User: An arginine on one helix stands out at this nanobody's site on the ribonuclease P protein component. How does the binder meet it?

Target: MTEQALKLARITKRPDYLAVAGTRRKWVTPSFILQAMPGEGDSPPRAGFTVSKKVGKAVIRSRARRRLKEACRAILPQYGQAGWTYVLVGRPSSVEYDFVKMQADMKWALAKLHAGADLNSGKPQKTPQKSYKNRGNA

Starting binder: EVQLVESGGGLVQPGRSLTLSCAASGFKLYRPAMGWYRQAPGKQRELVAAMDDDETKYADSVKGRFTISRDNAKNSIYLQMNSLRPEDTALYYCAAFVMGETVIYWGQGTQVTVSS

The two are predicted to dock like this:
Amino acid sequence: MTEQALKLARITKRPDYLAVAGTRRKWVTPSFILQAMPGEGDSPPRAGFTVSKKVGKAVIRSRARRRLKEACRAILPQYGQAGWTYVLVGRPSSVEYDFVKMQADMKWALAKLHAGADLNSGKPQKTPQKSYKNRGNA
Amino acid sequence: EVQLVESGGGLVQPGRSLTLSCAASGFKLYRPAMGWYRQAPGKQRELVAAMDDDETKYADSVKGRFTISRDNAKNSIYLQMNSLRPEDTALYYCAAFVMGETVIYWGQGTQVTVSS
Repeated sequence: MTEQALKLARITKRPDYLAVAGTRRKWVTPSFILQAMPGEGDSPPRAGFTVSKKVGKAVIRSRARRRLKEACRAILPQYGQAGWTYVLVGRPSSVEYDFVKMQADMKWALAKLHAGADLNSGKPQKTPQKSYKNRGNA
Repeated sequence: EVQLVESGGGLVQPGRSLTLSCAASGFKLYRPAMGWYRQAPGKQRELVAAMDDDETKYADSVKGRFTISRDNAKNSIYLQMNSLRPEDTALYYCAAFVMGETVIYWGQGTQVTVSS
């Protein structure tokens, strides 16, 4: 098959998720958090999907992840950037949030992250990070 | 409470080797993905190597010279650094990541200086 309506490359390995999280490039939306890792080259944008156990039981998490995957398939091939890697992190609202609004939020989040906007809008660190405080901006 | 304790940094000559260790504690239900980041003065913190149970990932600048490994019984990871270069000089941080969360747990850092 030489043509596809949608192309979505995936990441599935935990070290890749760590790599993306470590960039601290993220944007919070009502129904998901989008993390991004800049990259170079012509490869299709890549995406990973993860949902915390705090969102709910396994069935609920699977629903959230599936909805994020479907929104991402609709948006990322056109609005993602070649060579970049993204992670979509589920939130409790991912399960039932309006799907059309989720797609619109994803387009907006991509635009913000590509423009270089970094929002440290995630939750505060759960444990003390003394090396971080001692080092200042690390 | 989660803690990450690095050790093994120091001053070494170019071409020599050094091994970093990181012991993790406080993870109750599962093993996190773990790795090493480094930050040189004036630069952003960058991934050096990461691993989970099945896979490893390396920055291009260290492939073939550095090896990440772990001891699951001790919840520890190691970074074997061979053929060290002056550009490897940095503060090296142990990092741990739990799938589904947006935060990374960081250690205090251990300094590696590669200089004549």

Reply: That is target Arg14, contacted by binder Ala33, Asp52 and Met99, one from each CDR loop. Numbering is sequential along each chain, not by an antibody scheme. All structures and binding effects here are computed, and only experiments could confirm them. Each design is compared with the parent, the best design up to that point.

User: Binder Ile104, in CDR3, rests against target Leu18 and Ala21. What does I104S do?

Reply: It is disfavored by the calculation, so Ile104 stays. No reliable binding pose emerges, but a small polar serine probably leaves this nonpolar patch of helix poorly covered.

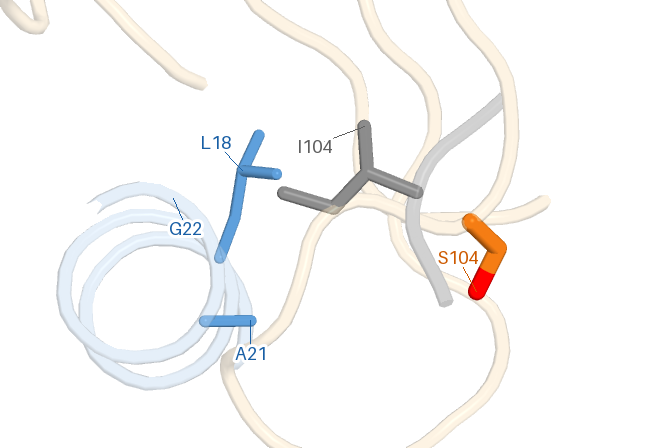
I104S is overlaid on the parent's pose, with the old side chain gray, the new one orange, and target Leu18, Ala21 and Gly22 blue. In every panel, a dashed line is a polar contact in that particular model; the text follows the consensus of the predictions, so the two can differ.

User: And I104L, at the same Leu18 and Ala21 contact?

Reply: That is also computed to be unfavorable and is dropped. The pose is again uncertain. Leucine matches isoleucine in size and greasiness, which suggests that the shape of the side chain matters too.

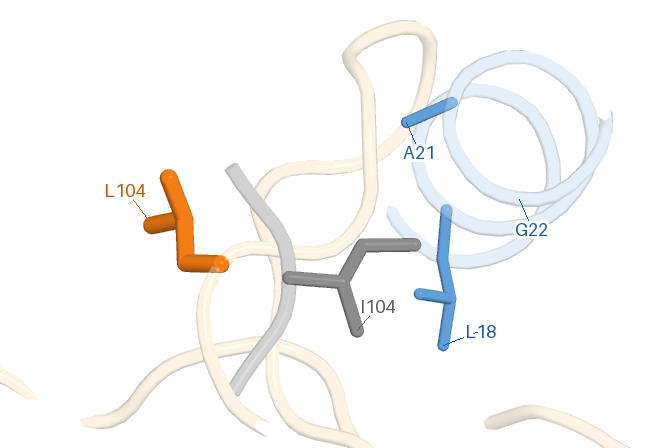
I104L is overlaid on the parent's pose beside target Leu18, Ala21 and Gly22.

User: Binder Ala33, in CDR1, touches target Arg14. How does A33G fare?

Reply: The calculation disfavors it, and alanine remains. The binder cannot be placed with confidence. Glycine removes a packing methyl group and loosens the backbone, and either could be the cost.

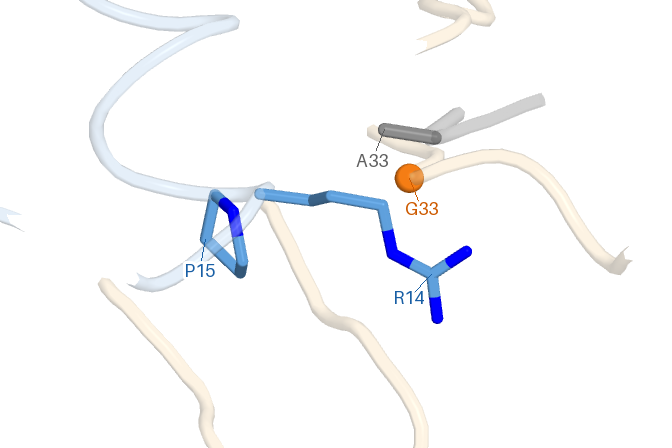
A33G is shown with target Arg14 and Pro15.

User: What about G35L, K57Q and T102Y together? Binder Gly35 grazes target Leu18, Lys57 pairs with target Asp16 while touching Pro15 and Ala19, and Thr102 lies against target Ile33 and Val89.

Reply: The set is computed to be unfavorable and is not kept. There is no dependable pose to inspect. Losing a salt bridge or crowding in two larger side chains could hurt, but no single edit can be blamed.

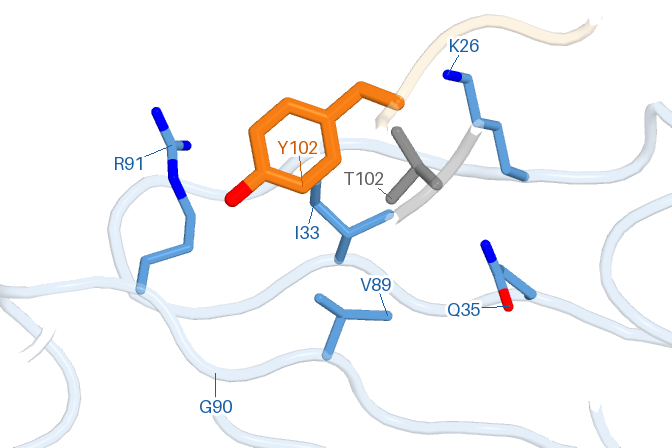
T102Y is shown among target residues including Ile33, Val89 and Arg91.

User: Binder Val103 has no consistent contact with the target. What happens with V103L?

Reply: The edit is computed to be about neutral, so the parent stands. The pose moves, but leucine finds no lasting partner either, which may be why it matters little.

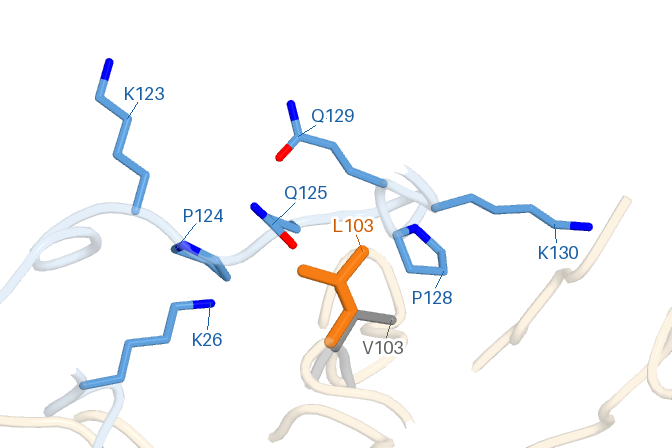
V103L is shown with target Lys26 and tail residues including Pro124 and Pro128.

User: Binder Glu55, in CDR2, lies against target Lys13 and forms a salt bridge with it. What does E55D do?

Reply: It is favored by the calculation, and this design becomes the parent. In a shifted pose, Asp55 keeps the bridge and also touches target Pro15. The shorter side chain plausibly lets the loop sit closer while offering the same charge.

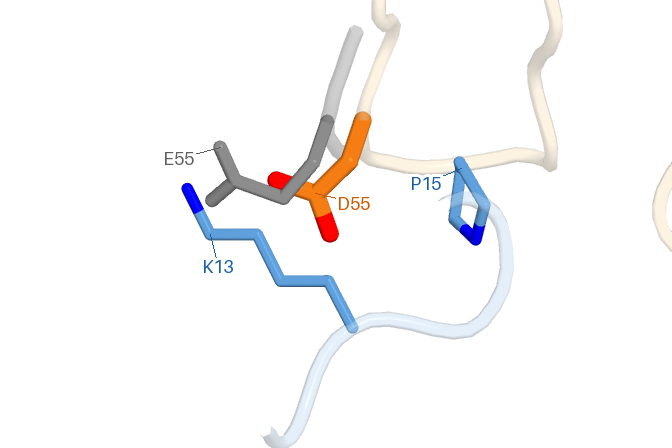
E55D is shown with target Lys13 and Pro15.

User: How about A50M with I104T? Binder Ala50 touches target Pro15, and Ile104 covers target Leu18 and Ala21.

Reply: The pair is strongly disfavored by the calculation and is discarded. No trustworthy pose results. Methionine may be too long for the space by Pro15, while threonine branches like isoleucine but is smaller and more polar. Their shares of the loss are unknown.

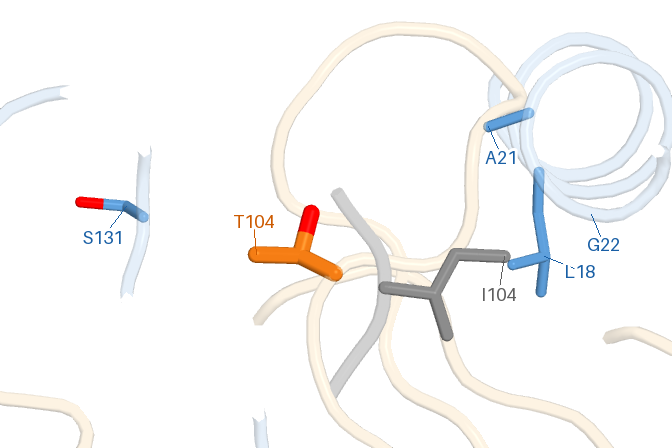
I104T is overlaid on the parent's pose near target Leu18, Ala21 and Gly22.

User: The backbone of binder Gly100, in CDR3, hydrogen-bonds to target Thr50. What comes of G100S?

Reply: It is computed to be favorable and joins E55D in the parent. The binder shifts, and Ser100 rests against target Lys53, with a hydrogen bond between their backbones replacing the bond to Thr50. Serine is less flexible than glycine and may steady the loop in this arrangement.

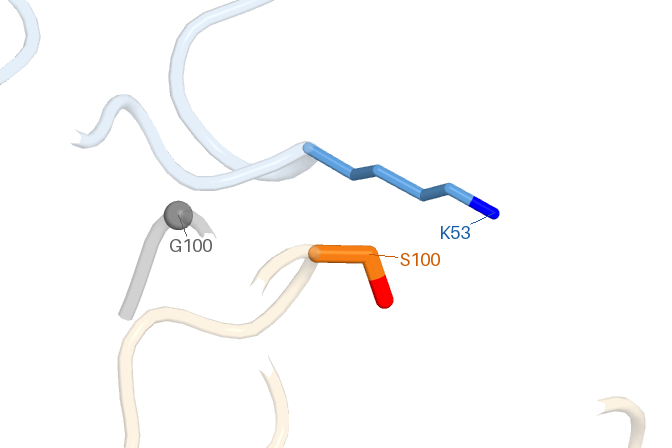
G100S is shown beside target Lys53, with the old binder overlaid on the new pose.

User: What if A33G comes with F97L? Binder Ala33 now touches target Arg14 and Leu18, and Phe97 sits on target Tyr17, Leu18 and Ala21.

Reply: The calculation disfavors the combination, leaving the parent as it is. In the altered pose, Gly33 only brushes its partners and Leu97 loses Ala21, although binder Ile104 picks up target Leu18. Thinner packing on the helix is a likely cause. Since A33G is unfavorable alone, the effect of F97L remains unclear.

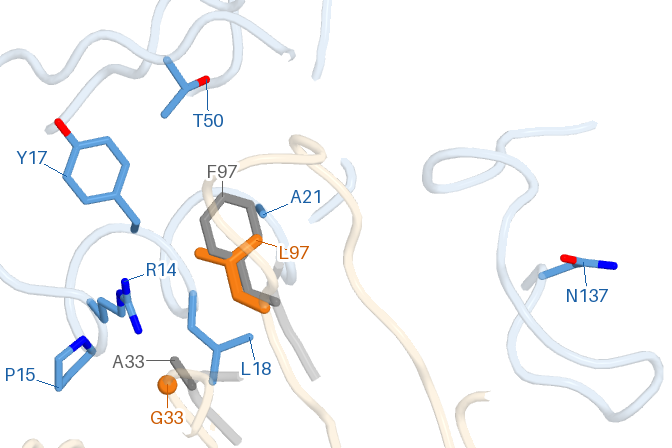
F97L and A33G are shown with target residues including Arg14, Tyr17, Leu18 and Ala21.

User: And D52N with Y105T? Binder Asp52 contacts target Arg14 and Pro15, now with a salt bridge to the arginine, while Tyr105 leans on target Lys133.

Reply: This design is computed to be highly unfavorable, so neither edit is carried forward. Its pose is unresolved. Neutral asparagine cannot balance the charge of Arg14, a plausible cause, though removing the tyrosine ring could also contribute.

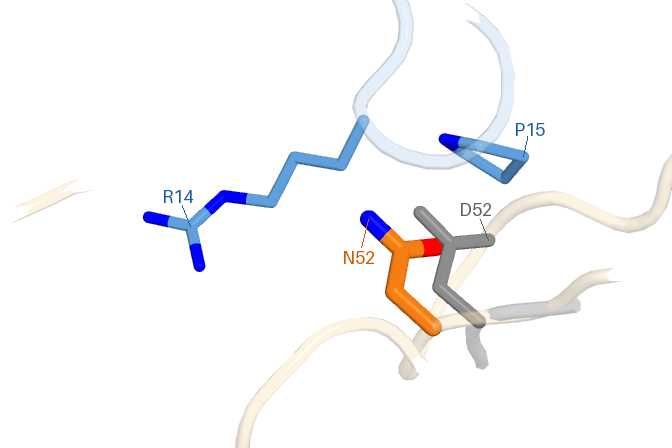
D52N is shown with target Arg14 and Pro15.

User: What does A33L do where binder Ala33 meets target Arg14 and Leu18?

Reply: It is disfavored by the calculation and set aside. Leu33 keeps both contacts and adds target Pro15, but the pose moves. Binder Arg31 loses its backbone hydrogen bond to Arg14, and binder Asp52 no longer packs against Arg14 or Pro15. With glycine also disfavored, alanine seems to fill this space without displacing its neighbors.

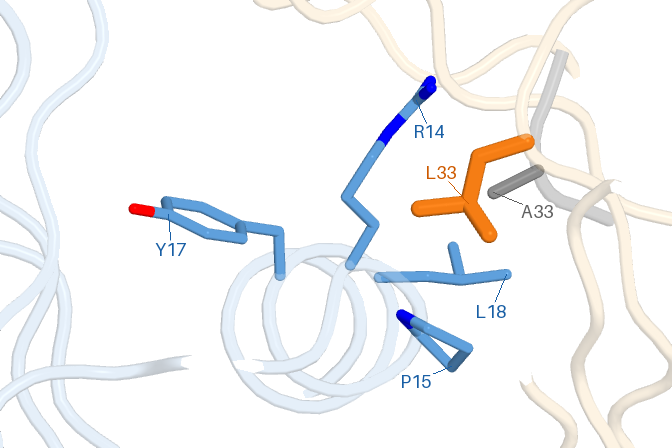
A33L is shown with target Arg14, Pro15, Tyr17 and Leu18.

User: How do P32I, A95M and T102S fare together? Binder Pro32 skims target Arg14, Ala95 skims target Leu18, and Thr102 now lies against target Thr50, Val51, Ser52 and Val89.

Reply: The calculation favors them, and all three enter the parent. With the pose adjusted, Ser102 hydrogen-bonds to Thr50 and the backbone of Ser52, Met95 covers target Leu18 and Gly22, and Ile32 still hardly reaches Arg14. Binder Tyr37 moves its hydrogen bond from the backbone of target Leu18 to that of Thr23, and binder Arg31 settles against Arg14 despite their like charges. The serine's bonds may help, but the credit cannot be divided.

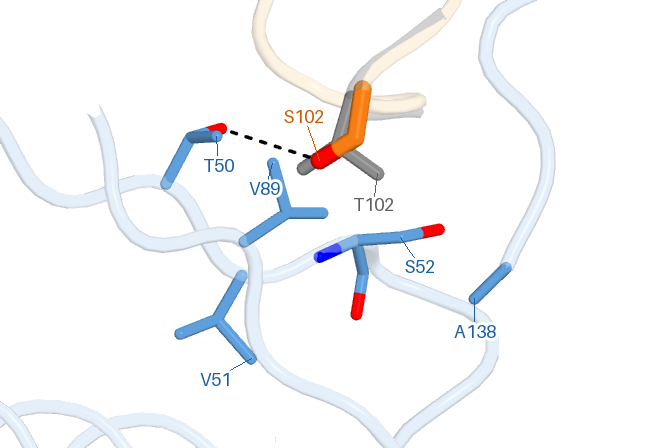
T102S is shown with target residues including Thr50, Val51, Ser52 and Val89.

User: What about M95A with M99F? Binder Met95 covers target Leu18 and Gly22, while Met99 touches target Arg14 and Tyr17 and bonds through its backbone to Thr50.

Reply: The pair is computed to be favorable and becomes the parent. Phe99 keeps Arg14 and Tyr17 but not the Thr50 bond, and Ala95 only grazes Leu18. Binder Tyr37 bonds to the Leu18 backbone again, amid other changes in packing. An aromatic ring may suit a spot between an arginine and a tyrosine, though the edits are not separated. Methionine at 95 appears dispensable here.

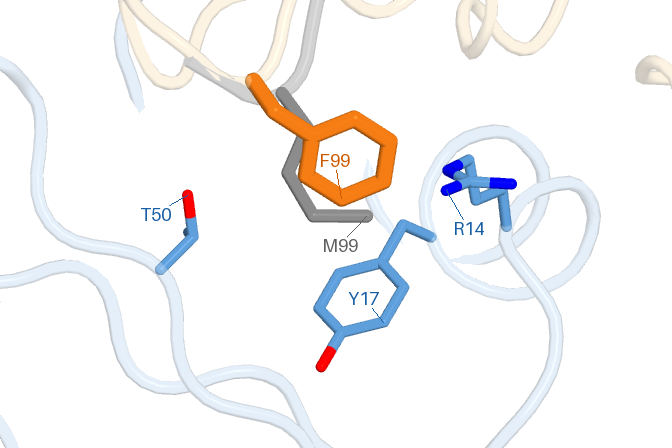
M99F is shown with target Arg14, Tyr17 and Thr50.

User: Binder Glu101 forms a salt bridge with target Arg135. What is the effect of E101I?

Reply: It is disfavored by the calculation, so glutamate stays. Ile101 merely brushes target Ser52. As the pose changes, some contacts return, but binder Phe99 leaves target Arg14 and binder Ser102 loses its packing against target Thr50 and Ser52. The charge pair may help hold CDR3 in place.

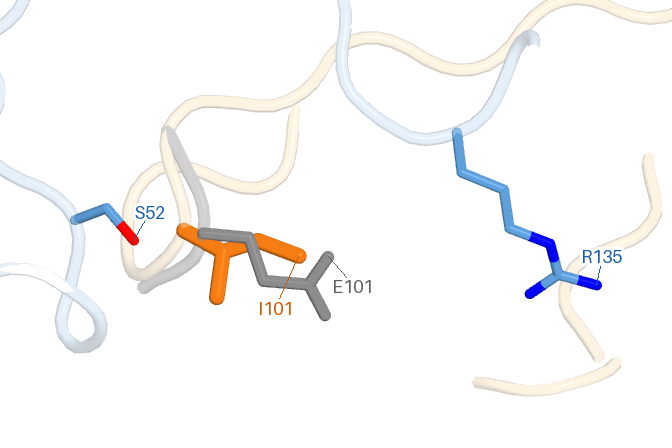
E101I is shown with target Ser52 and Arg135.

User: And F97L with S102T? Binder Phe97 spans target Tyr17, Leu18 and Ala21, while Ser102 touches and hydrogen-bonds to target Thr50 and Ser52.

Reply: This is computed to be unfavorable, and the parent is retained. The binder shifts, Leu97 again misses Ala21, and Thr102 rests on target Thr50 and Val89 with neither hydrogen bond. Lost ring surface, an awkward extra methyl group, or both could be responsible.

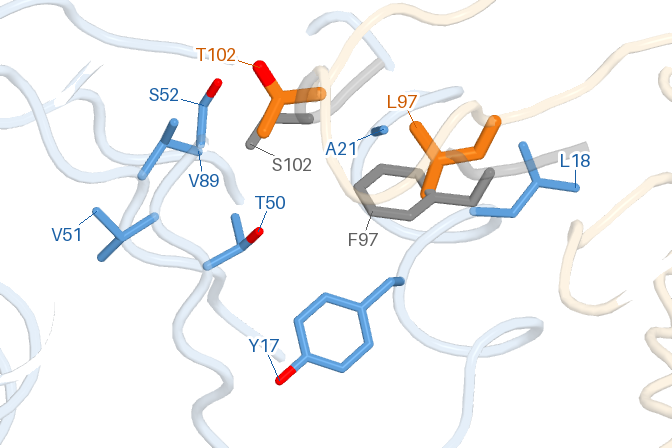
S102T and F97L are shown with target residues including Tyr17, Ala21, Thr50 and Ser52.

User: What do R31G, A96V and E101D do together? Binder Arg31 lies against target Arg14 and bonds to it through the backbone, Ala96 grazes target Leu18, and Glu101 pairs with target Arg135.

Reply: The calculation finds essentially no change, so the parent stays. Gly31 keeps the backbone bond, Val96 remains marginal, and Asp101 loses the salt bridge. Meanwhile binder Asp53 gains one with Arg14. That bridge and relief from charge repulsion may offset the loss at 101.

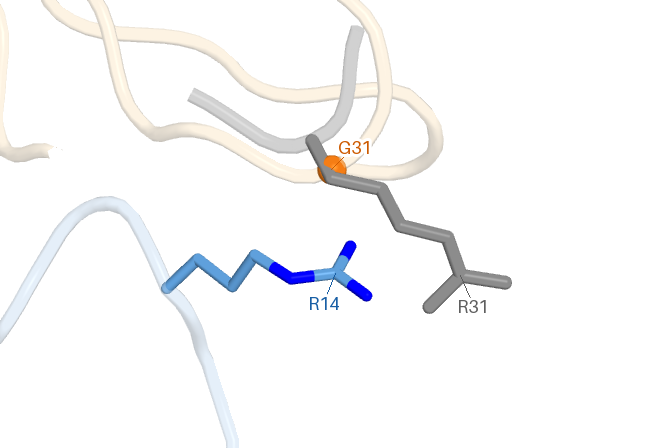
R31G is shown with target Arg14.

User: Which design comes out best overall?

Reply: The one carrying P32I, E55D, M99F, G100S and T102S. It is strongly favored by the calculation over the start, and its interface is predicted with confidence.

Its sequence: EVQLVESGGGLVQPGRSLTLSCAASGFKLYRIAMGWYRQAPGKQRELVAAMDDDDTKYADSVKGRFTISRDNAKNSIYLQMNSLRPEDTALYYCAAFVFSESVIYWGQGTQVTVSS

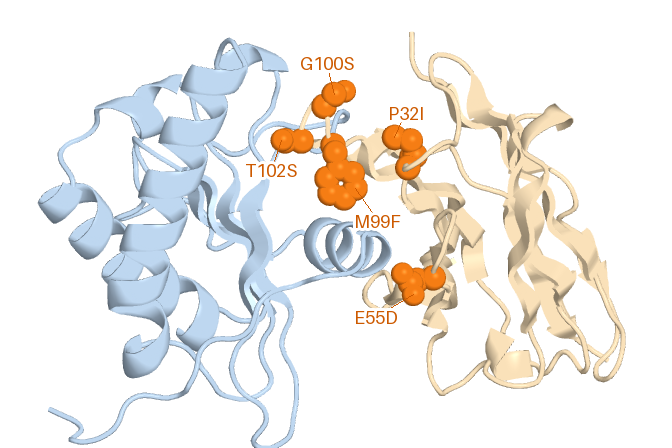
The whole complex shows the target in pale blue and the binder in pale orange, with side chains that differ from the start as orange spheres.

User: What does this target want from a binder?

Reply: The predictions favor complementary charges at the start of the target helix: binder Asp52 for Arg14, Asp55 rather than glutamate for Lys13, and Lys57 for Asp16. They also favor closely fitted nonpolar packing, with binder Ala33 beside target Arg14 and Ile104 on target Leu18 and Ala21. The rings of binder Phe97 and Phe99 both meet target Tyr17, although their support comes only from combined edits. Framework Tyr37 adds hydrogen bonds to the helix backbone.

Along target Thr50 to Lys53, the favored designs use small polar residues, binder Ser100 and, less certainly, Ser102, with Glu101 reaching target Arg135.

The predictions argue against glycine or leucine at binder position 33, serine or leucine at 104, and isoleucine at 101. The largest computed losses come from D52N with Y105T and from A50M with I104T, so removing the charge facing target Arg14 or adding bulk beside Pro15 calls for caution.